User: The target is ribosomal-protein-S18-alanine N-acetyltransferase from Arcobacteraceae, and the site mixes positively charged lysines and arginine with tyrosine rings. How can a minibinder satisfy the charges while also covering the aromatic surfaces?

Target sequence: MLRYANFEDLNTLFSIENEVFTKFDSPLSLANFKYHIKKKQIILIEENKEVCAYLLFFNYKNTIRLYSLAVSKKHSNKGLATSLLNYSIELAKKSNKNLTLEVRVSNEKAKSIYIKLGFKVIKTLEEYYLDKEDAFKMILKA

Starting binder: DLTEEFLEELREYKKNRKPFPKQPPKIKNFLRKNGLDPDDEDEDTDEFSEEDLKEIAKMLAEYLAQ

This is the structural model for those sequences.
């Protein structure tokens, strides 16, 4: 079941974030999650009262920027990331906004998924990550 | 106080798109986590209210105190 996050989800979101990302990914803090919950910028998938995955986005005037997408390891390979991405695509369509994201140039699997969904690489961001890896900036036009 | 200093810098950033005078990687990454990214041409600072800036300034002050 897909829904927006609330403050009761705070510790679970933080736990999933730190399970999925390393320090070089600059993971979000509890304070960051509180802020984005308040802004209604986090959607999640809940199954059997357990939060399984979430997507954090920034809601700009003409663009929705997908910032963090995480699936708990317990619930991997269930298509949850694709479900969250499809929701964000529909949200962008309804609001007439472009959808953007950044992905590590080495992450061929994620890049392939985004291309299949219709995203295109528009530029390379040099030394974007803390370990100096470049990112591809990708866009899906509404 | 440090929070007030950051708040004034965030107000100036929102008003003029003027980056922080010094942007060490730690501050730059903190800004990105909250949707403030001077290098993102799609960013729209009009989406950040005064209350948003106050909260971000407080979080930045706490982050740098660690």

Expert: That has to be settled position by position. Every structure here is a prediction, and each shift in binding is a computer model's judgment of that structure, not a measurement. Each step is compared with the parent sequence, meaning the best design so far.

User: What does D37E/E41W/D52H do?

Expert: Binder Asp37 and Asp52 form salt bridges with target Arg65 and Lys39, respectively, while Glu41 only grazes target Lys123. Predicted binding is far weaker. The variant cannot be placed reliably, so disrupted charge pairing is only a guess, and the starting design stays.

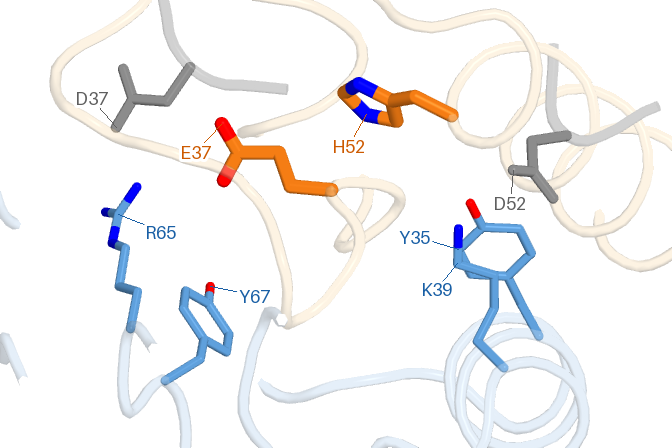
D52H and D37E are overlaid on the parent pose, old side chains gray and new ones orange, with target Tyr35, Lys39, Arg65 and Tyr67 in blue. Each close-up shows one of several predicted models, with close polar atoms joined by dashes; only those that persist from model to model count as bonds in the text.

User: And E43V?

Expert: Glu43, in a binder loop, rests against target Tyr60. Predicted affinity is higher, so Val43 enters the parent sequence. Valine keeps that contact, and a compact nonpolar group probably suits the ring better than a carboxylate, which is costly to shield from water.

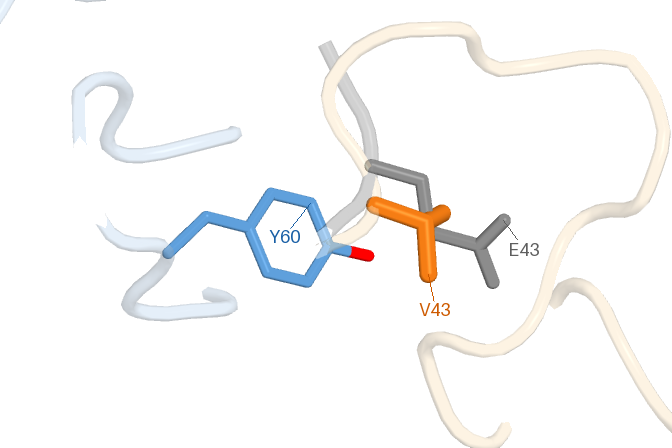
E43V is shown beside target Tyr60.

User: What about E41P/A65K?

Expert: Neither the binder's loop residue Glu41 nor Ala65 in its third helix touches the target consistently. The pair is predicted to be neutral and is not kept. The replacements make no lasting contact either, which may explain the indifference.

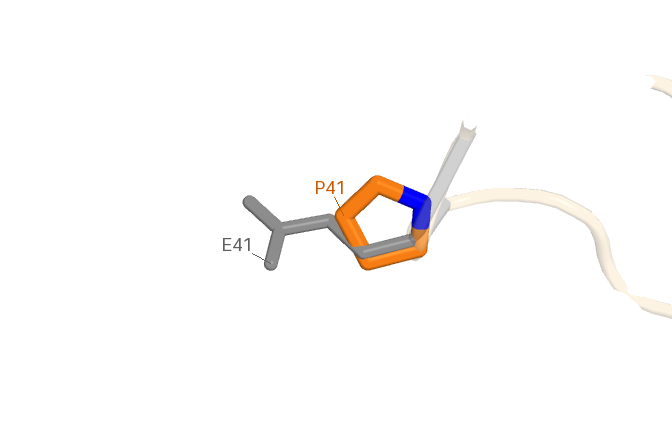
E41P is shown with no target residue near enough to draw.

User: How does R32M fare?

Expert: Arg32, in the binder's second helix, lies against target Tyr128 and hydrogen-bonds to its backbone. The change is predicted to destabilize the complex. Methionine only skims this region, and its inability to donate that hydrogen bond is a likely cause.

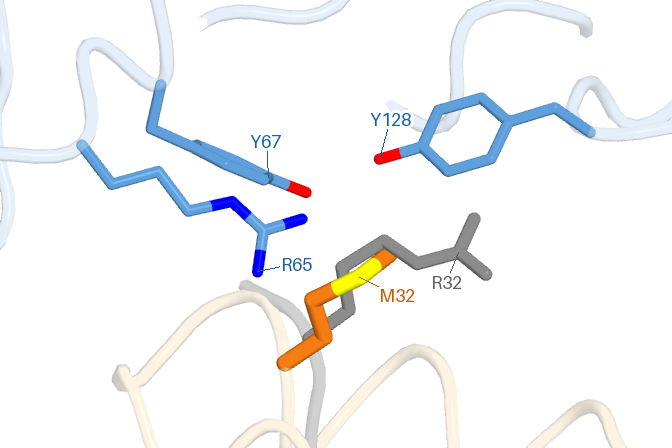
R32M is shown with target Arg65, Tyr67 and Tyr128.

User: What happens with K33R/D52A?

Expert: Binder Lys33 hydrogen-bonds to target Ser26 and the Pro27 backbone and touches Leu28 and Tyr67, while binder Asp52 pairs with target Lys39. Predicted binding is reduced. Arginine keeps most of these contacts but loses Ser26, and alanine cannot form the salt bridge. Either loss could be responsible.

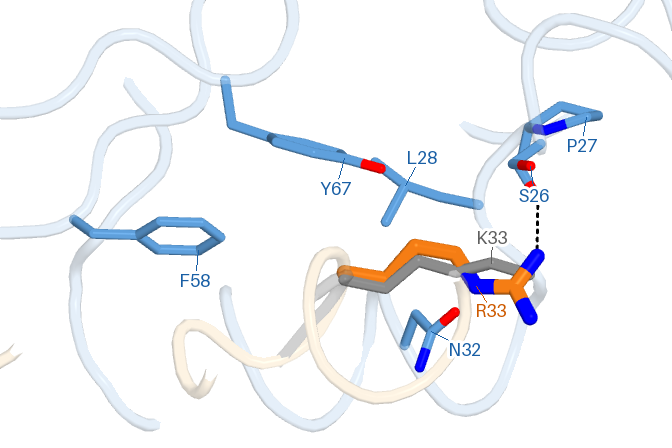
K33R is shown among target Ser26, Pro27, Leu28 and Tyr67.

User: And V43I/F48H?

Expert: Binder Val43 sits on target Tyr60, and binder Phe48 brushes target Tyr35. Predicted affinity is lower. Both replacements keep those contacts, and others even appear elsewhere, so the contacts do not explain this result.

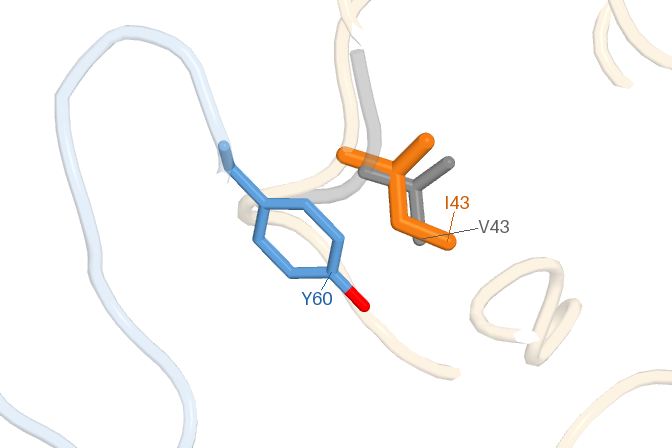
V43I is shown next to target Tyr60.

User: What comes of K22D/L36F/E47G?

Expert: Among these binder loop residues, Lys22 has no regular partner, Leu36 grazes target Tyr60, and the Glu47 backbone hydrogen-bonds to target Lys39. The combination is predicted to be deleterious. Glycine retains the backbone bond, and the other two make no lasting contact. Altered loop shape or flexibility is one possible reason.

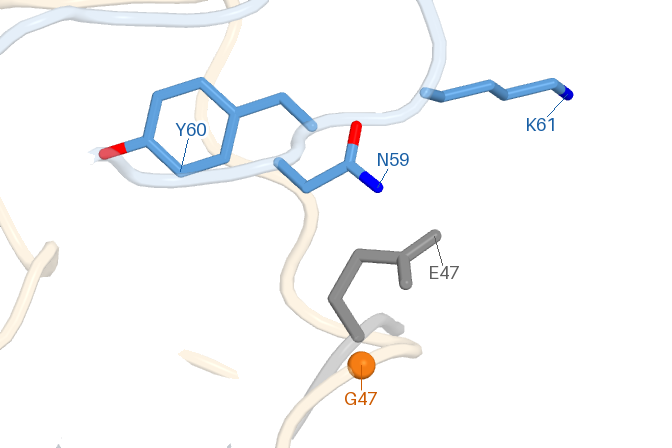
E47G is shown near target Asn59, Tyr60 and Lys61.

User: What about F6L/Q23M/N29Q?

Expert: Binder Phe6 and Gln23 have no consistent target contact, and Asn29, in the second helix, just reaches target Ser26 and Leu130. Predicted binding is improved, and all three changes carry forward. Gln29 lies against target Leu130 and hydrogen-bonds to the Tyr128 backbone, while binder Asp52 gains a hydrogen bond to target Tyr35. Glutamine's extra reach plausibly helps, though this step does not isolate it.

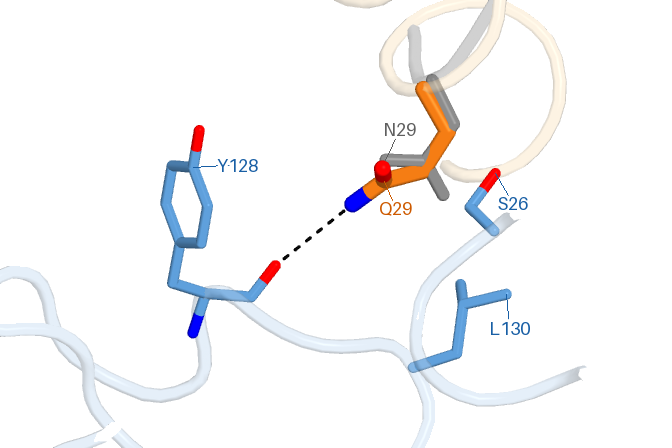
N29Q is shown with target Ser26, Tyr128 and Leu130.

User: What does D40R do?

Expert: The binder's loop residue Asp40 forms salt bridges with target Arg65 and Lys137. Predicted affinity is much lower. Arginine finds a partner in target Glu102, but it sits close to both positive residues, probably turning attraction into repulsion.

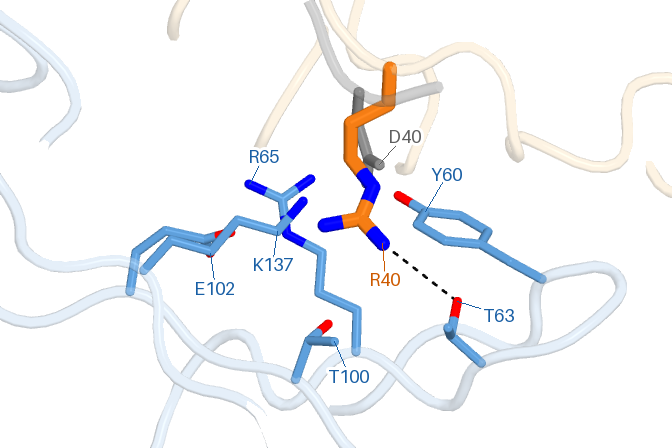
D40R is shown among target Tyr60, Arg65, Glu102 and Lys137.

User: And D44I?

Expert: Asp44, in the same binder loop, nestles against target Tyr60 and Lys61. This change is predicted to destabilize the complex greatly. Isoleucine keeps only Lys61, and binder Glu47 and Asp52 lose their hydrogen bonds to the target. The small acidic residue may help position the whole loop.

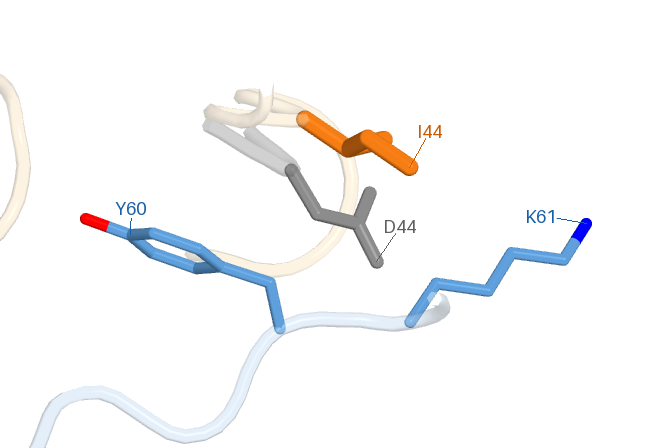
D44I is shown beside target Tyr60 and Lys61.

User: How about R32E/V43D?

Expert: Binder Arg32 touches target Tyr67 and Tyr128 and bonds to the latter's backbone, despite the like charge of target Arg65 nearby. Binder Val43 covers target Tyr60. Predicted binding is far weaker. Glu32 gains a salt bridge to Arg65 but gives up both tyrosines, and Asp43 scarcely reaches Tyr60. The new charge pair apparently cannot repay those losses.

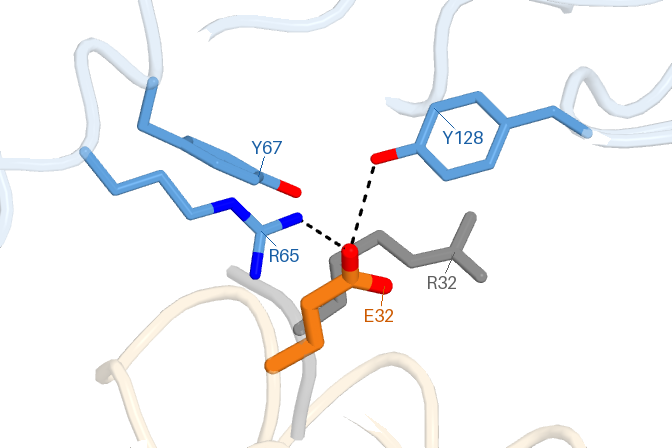
R32E is shown with target Arg65, Tyr67 and Tyr128.

User: What happens with R32F/G35I?

Expert: Binder Arg32 holds those same tyrosines, and the backbone of binder Gly35 hydrogen-bonds to target Tyr60. The pair is predicted to be highly deleterious. No dependable arrangement emerges. Phenylalanine lacks arginine's hydrogen-bond donors, and isoleucine may strain a turn suited to glycine, but their effects cannot be separated.

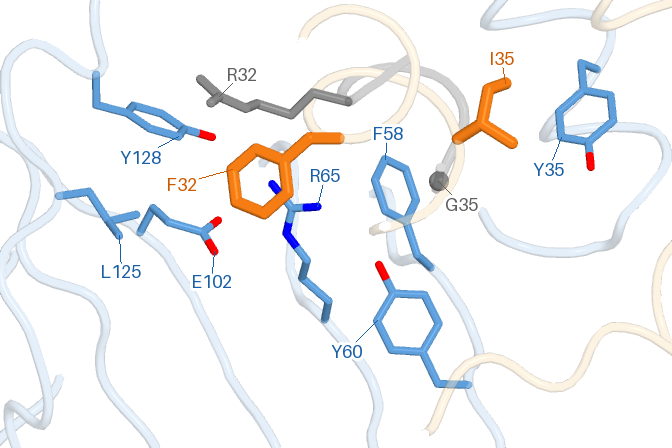
R32F and G35I are shown with target Phe58, Tyr60, Arg65 and Tyr128.

User: And R32L/D42L?

Expert: Besides Arg32 and its tyrosine contacts, this involves binder Asp42, which hydrogen-bonds to target Thr63. Predicted binding is sharply reduced. Leu32 still touches both tyrosines without bonding to the backbone, and Leu42 merely grazes Thr63. Nonpolar contact seems a poor substitute for one or both hydrogen bonds.

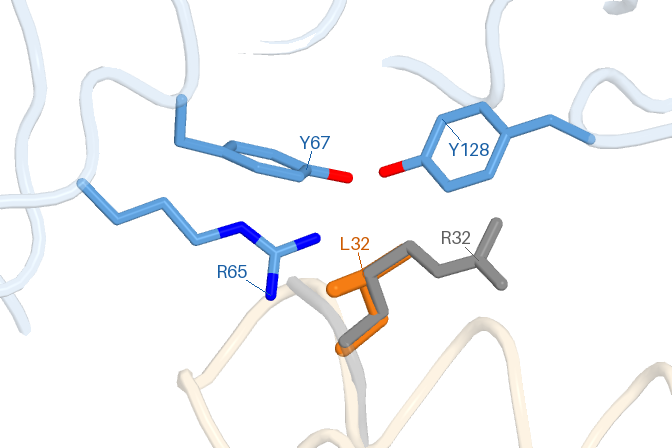
R32L is shown near target Arg65, Tyr67 and Tyr128.

User: How does D44V fare?

Expert: In the parent sequence, Asp44 contacts target Tyr60 and Lys61. Predicted affinity is lower with valine, which hardly touches Lys61. As with isoleucine, the backbone bond from binder Glu47 to target Lys39 disappears, suggesting that branched nonpolar side chains unsettle this loop.

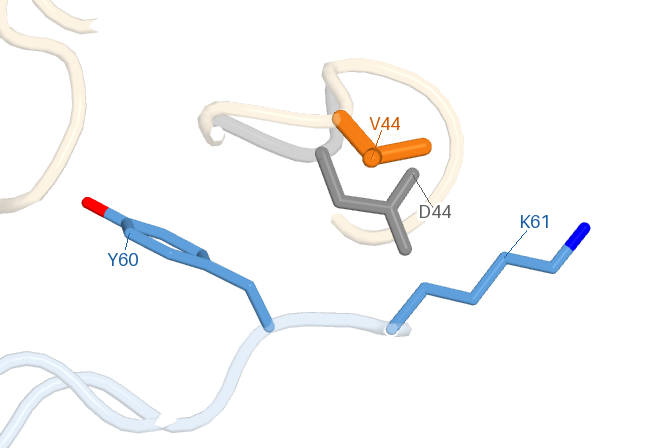
D44V is shown next to target Tyr60 and Lys61.

User: What about G35Y/M59G?

Expert: Binder Gly35 bonds through its backbone to target Tyr60, and Met59, in the third helix, covers target Ala31 and Tyr35. Predicted binding is much weaker. The model yields no trustworthy placement, so crowding at the turn and lost helix packing both remain conjecture.

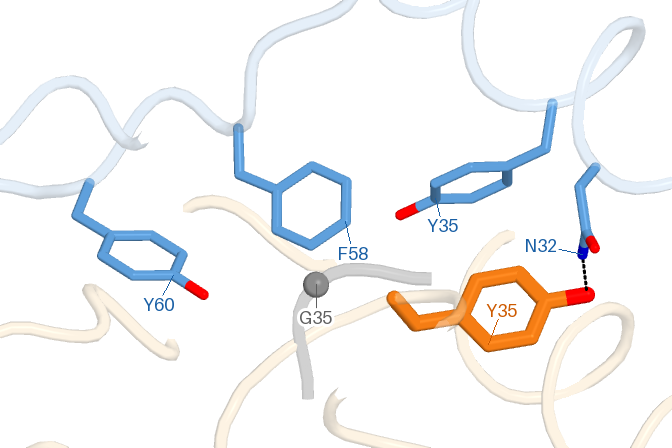
Binder G35Y is shown among target Asn32, Tyr35, Phe58 and Tyr60.

User: What comes of Q29N/V43A?

Expert: Binder Gln29 engages target Tyr128 and Leu130, and binder Val43 meets target Tyr60. Shortening both is predicted to be deleterious. Asn29 loses the hydrogen bond and only brushes Leu130, while alanine still touches Tyr60. This fits a need for reach at position 29, although the smaller alanine may contribute.

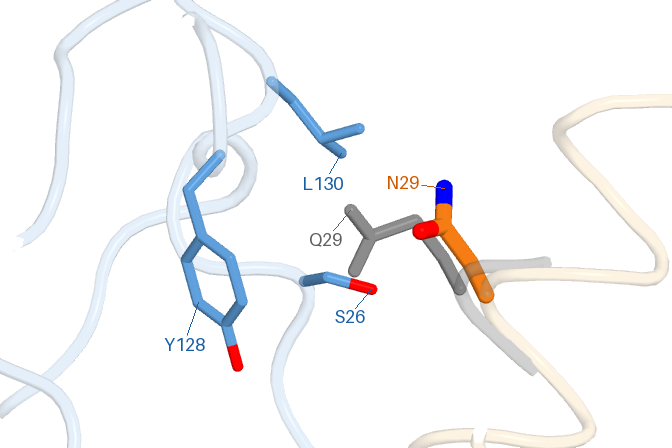
Q29N is shown with target Ser26, Tyr128 and Leu130.

User: And D52E?

Expert: Asp52, in the binder's third helix, pairs with target Lys39 and both touches and hydrogen-bonds to target Tyr35. Predicted binding is reduced. Glutamate preserves the salt bridge but loses Tyr35, so length appears to matter as well as charge.

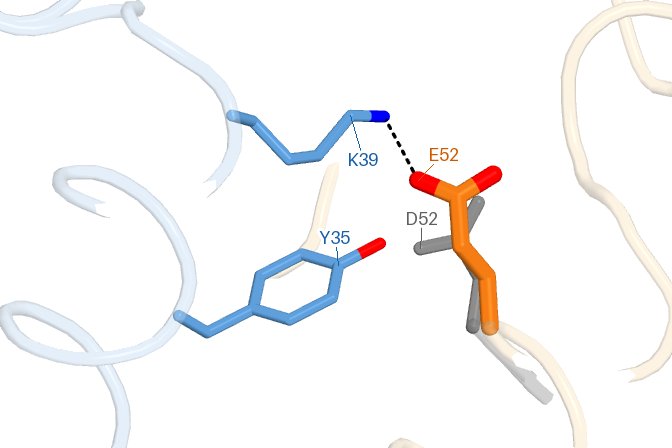
D52E is shown beside target Tyr35 and Lys39.

User: What does F20P/E55I do?

Expert: The binder's loop residue Phe20 has no lasting target contact, while Glu55, in the third helix, rests on target Tyr35 and pairs with Lys38. The changes are predicted to stabilize the complex, and both are kept. Ile55 lies against both target residues, and binder Asp52 takes up a salt bridge to Lys38. Isoleucine probably suits the ring and the lysine's hydrocarbon stem, though Pro20 could help indirectly without a contact of its own.

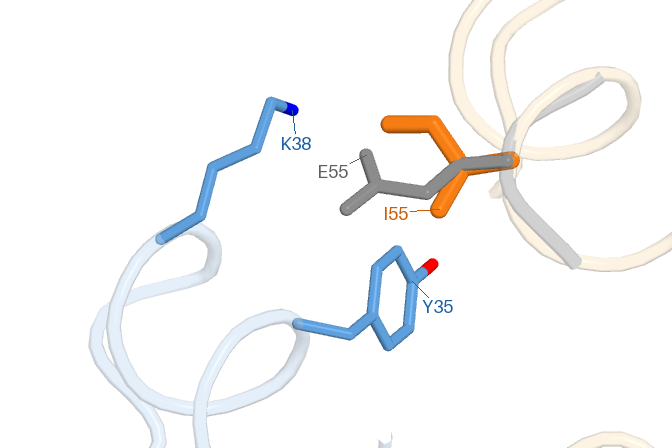
E55I is shown with target Tyr35 and Lys38.

User: Which design is best overall?

Expert: The one carrying F6L/F20P/Q23M/N29Q/E43V/E55I. Its predicted affinity is far higher than the starting design's, and its interface is modelled with confidence.

Final binder: DLTEELLEELREYKKNRKPPPKMPPKIKQFLRKNGLDPDDEDVDTDEFSEEDLKIIAKMLAEYLAQ

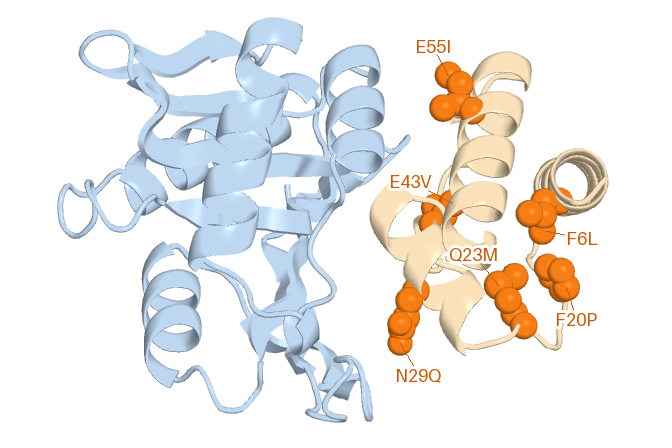
The final complex shows the target in pale blue and the binder in pale orange, with side chains that differ from the start as orange spheres.

User: So what does this target want from a binder?

Expert: The predictions favor short acidic side chains facing its positive charges: binder Asp37 and Asp40 at target Arg65, Asp40 also at Lys137, and binder Asp52 at target Lys38 and Lys39. They also favor binder Asp44 beside target Tyr60 and Lys61, and possibly Asp42 at target Thr63. Single changes support binder positions 40, 44 and 52 most directly.

Nonpolar side chains are favored on two of the rings, with binder Val43 on target Tyr60 and binder Ile55, Ile56 and Met59 around target Tyr35, although Ile56 is never varied. The binder's second helix appears to need long polar residues: Gln29 reaching target Leu130, Arg32 bonding to the target's Tyr128 backbone, and Lys33 bonding to target Ser26 and Pro27.

Within the binder, the predictions disfavor a positive charge at 40, branched nonpolar residues at 44, a longer acid at 52 and the loss of arginine at 32. Bulk at Gly35 also looks risky, though that evidence comes only from combined changes.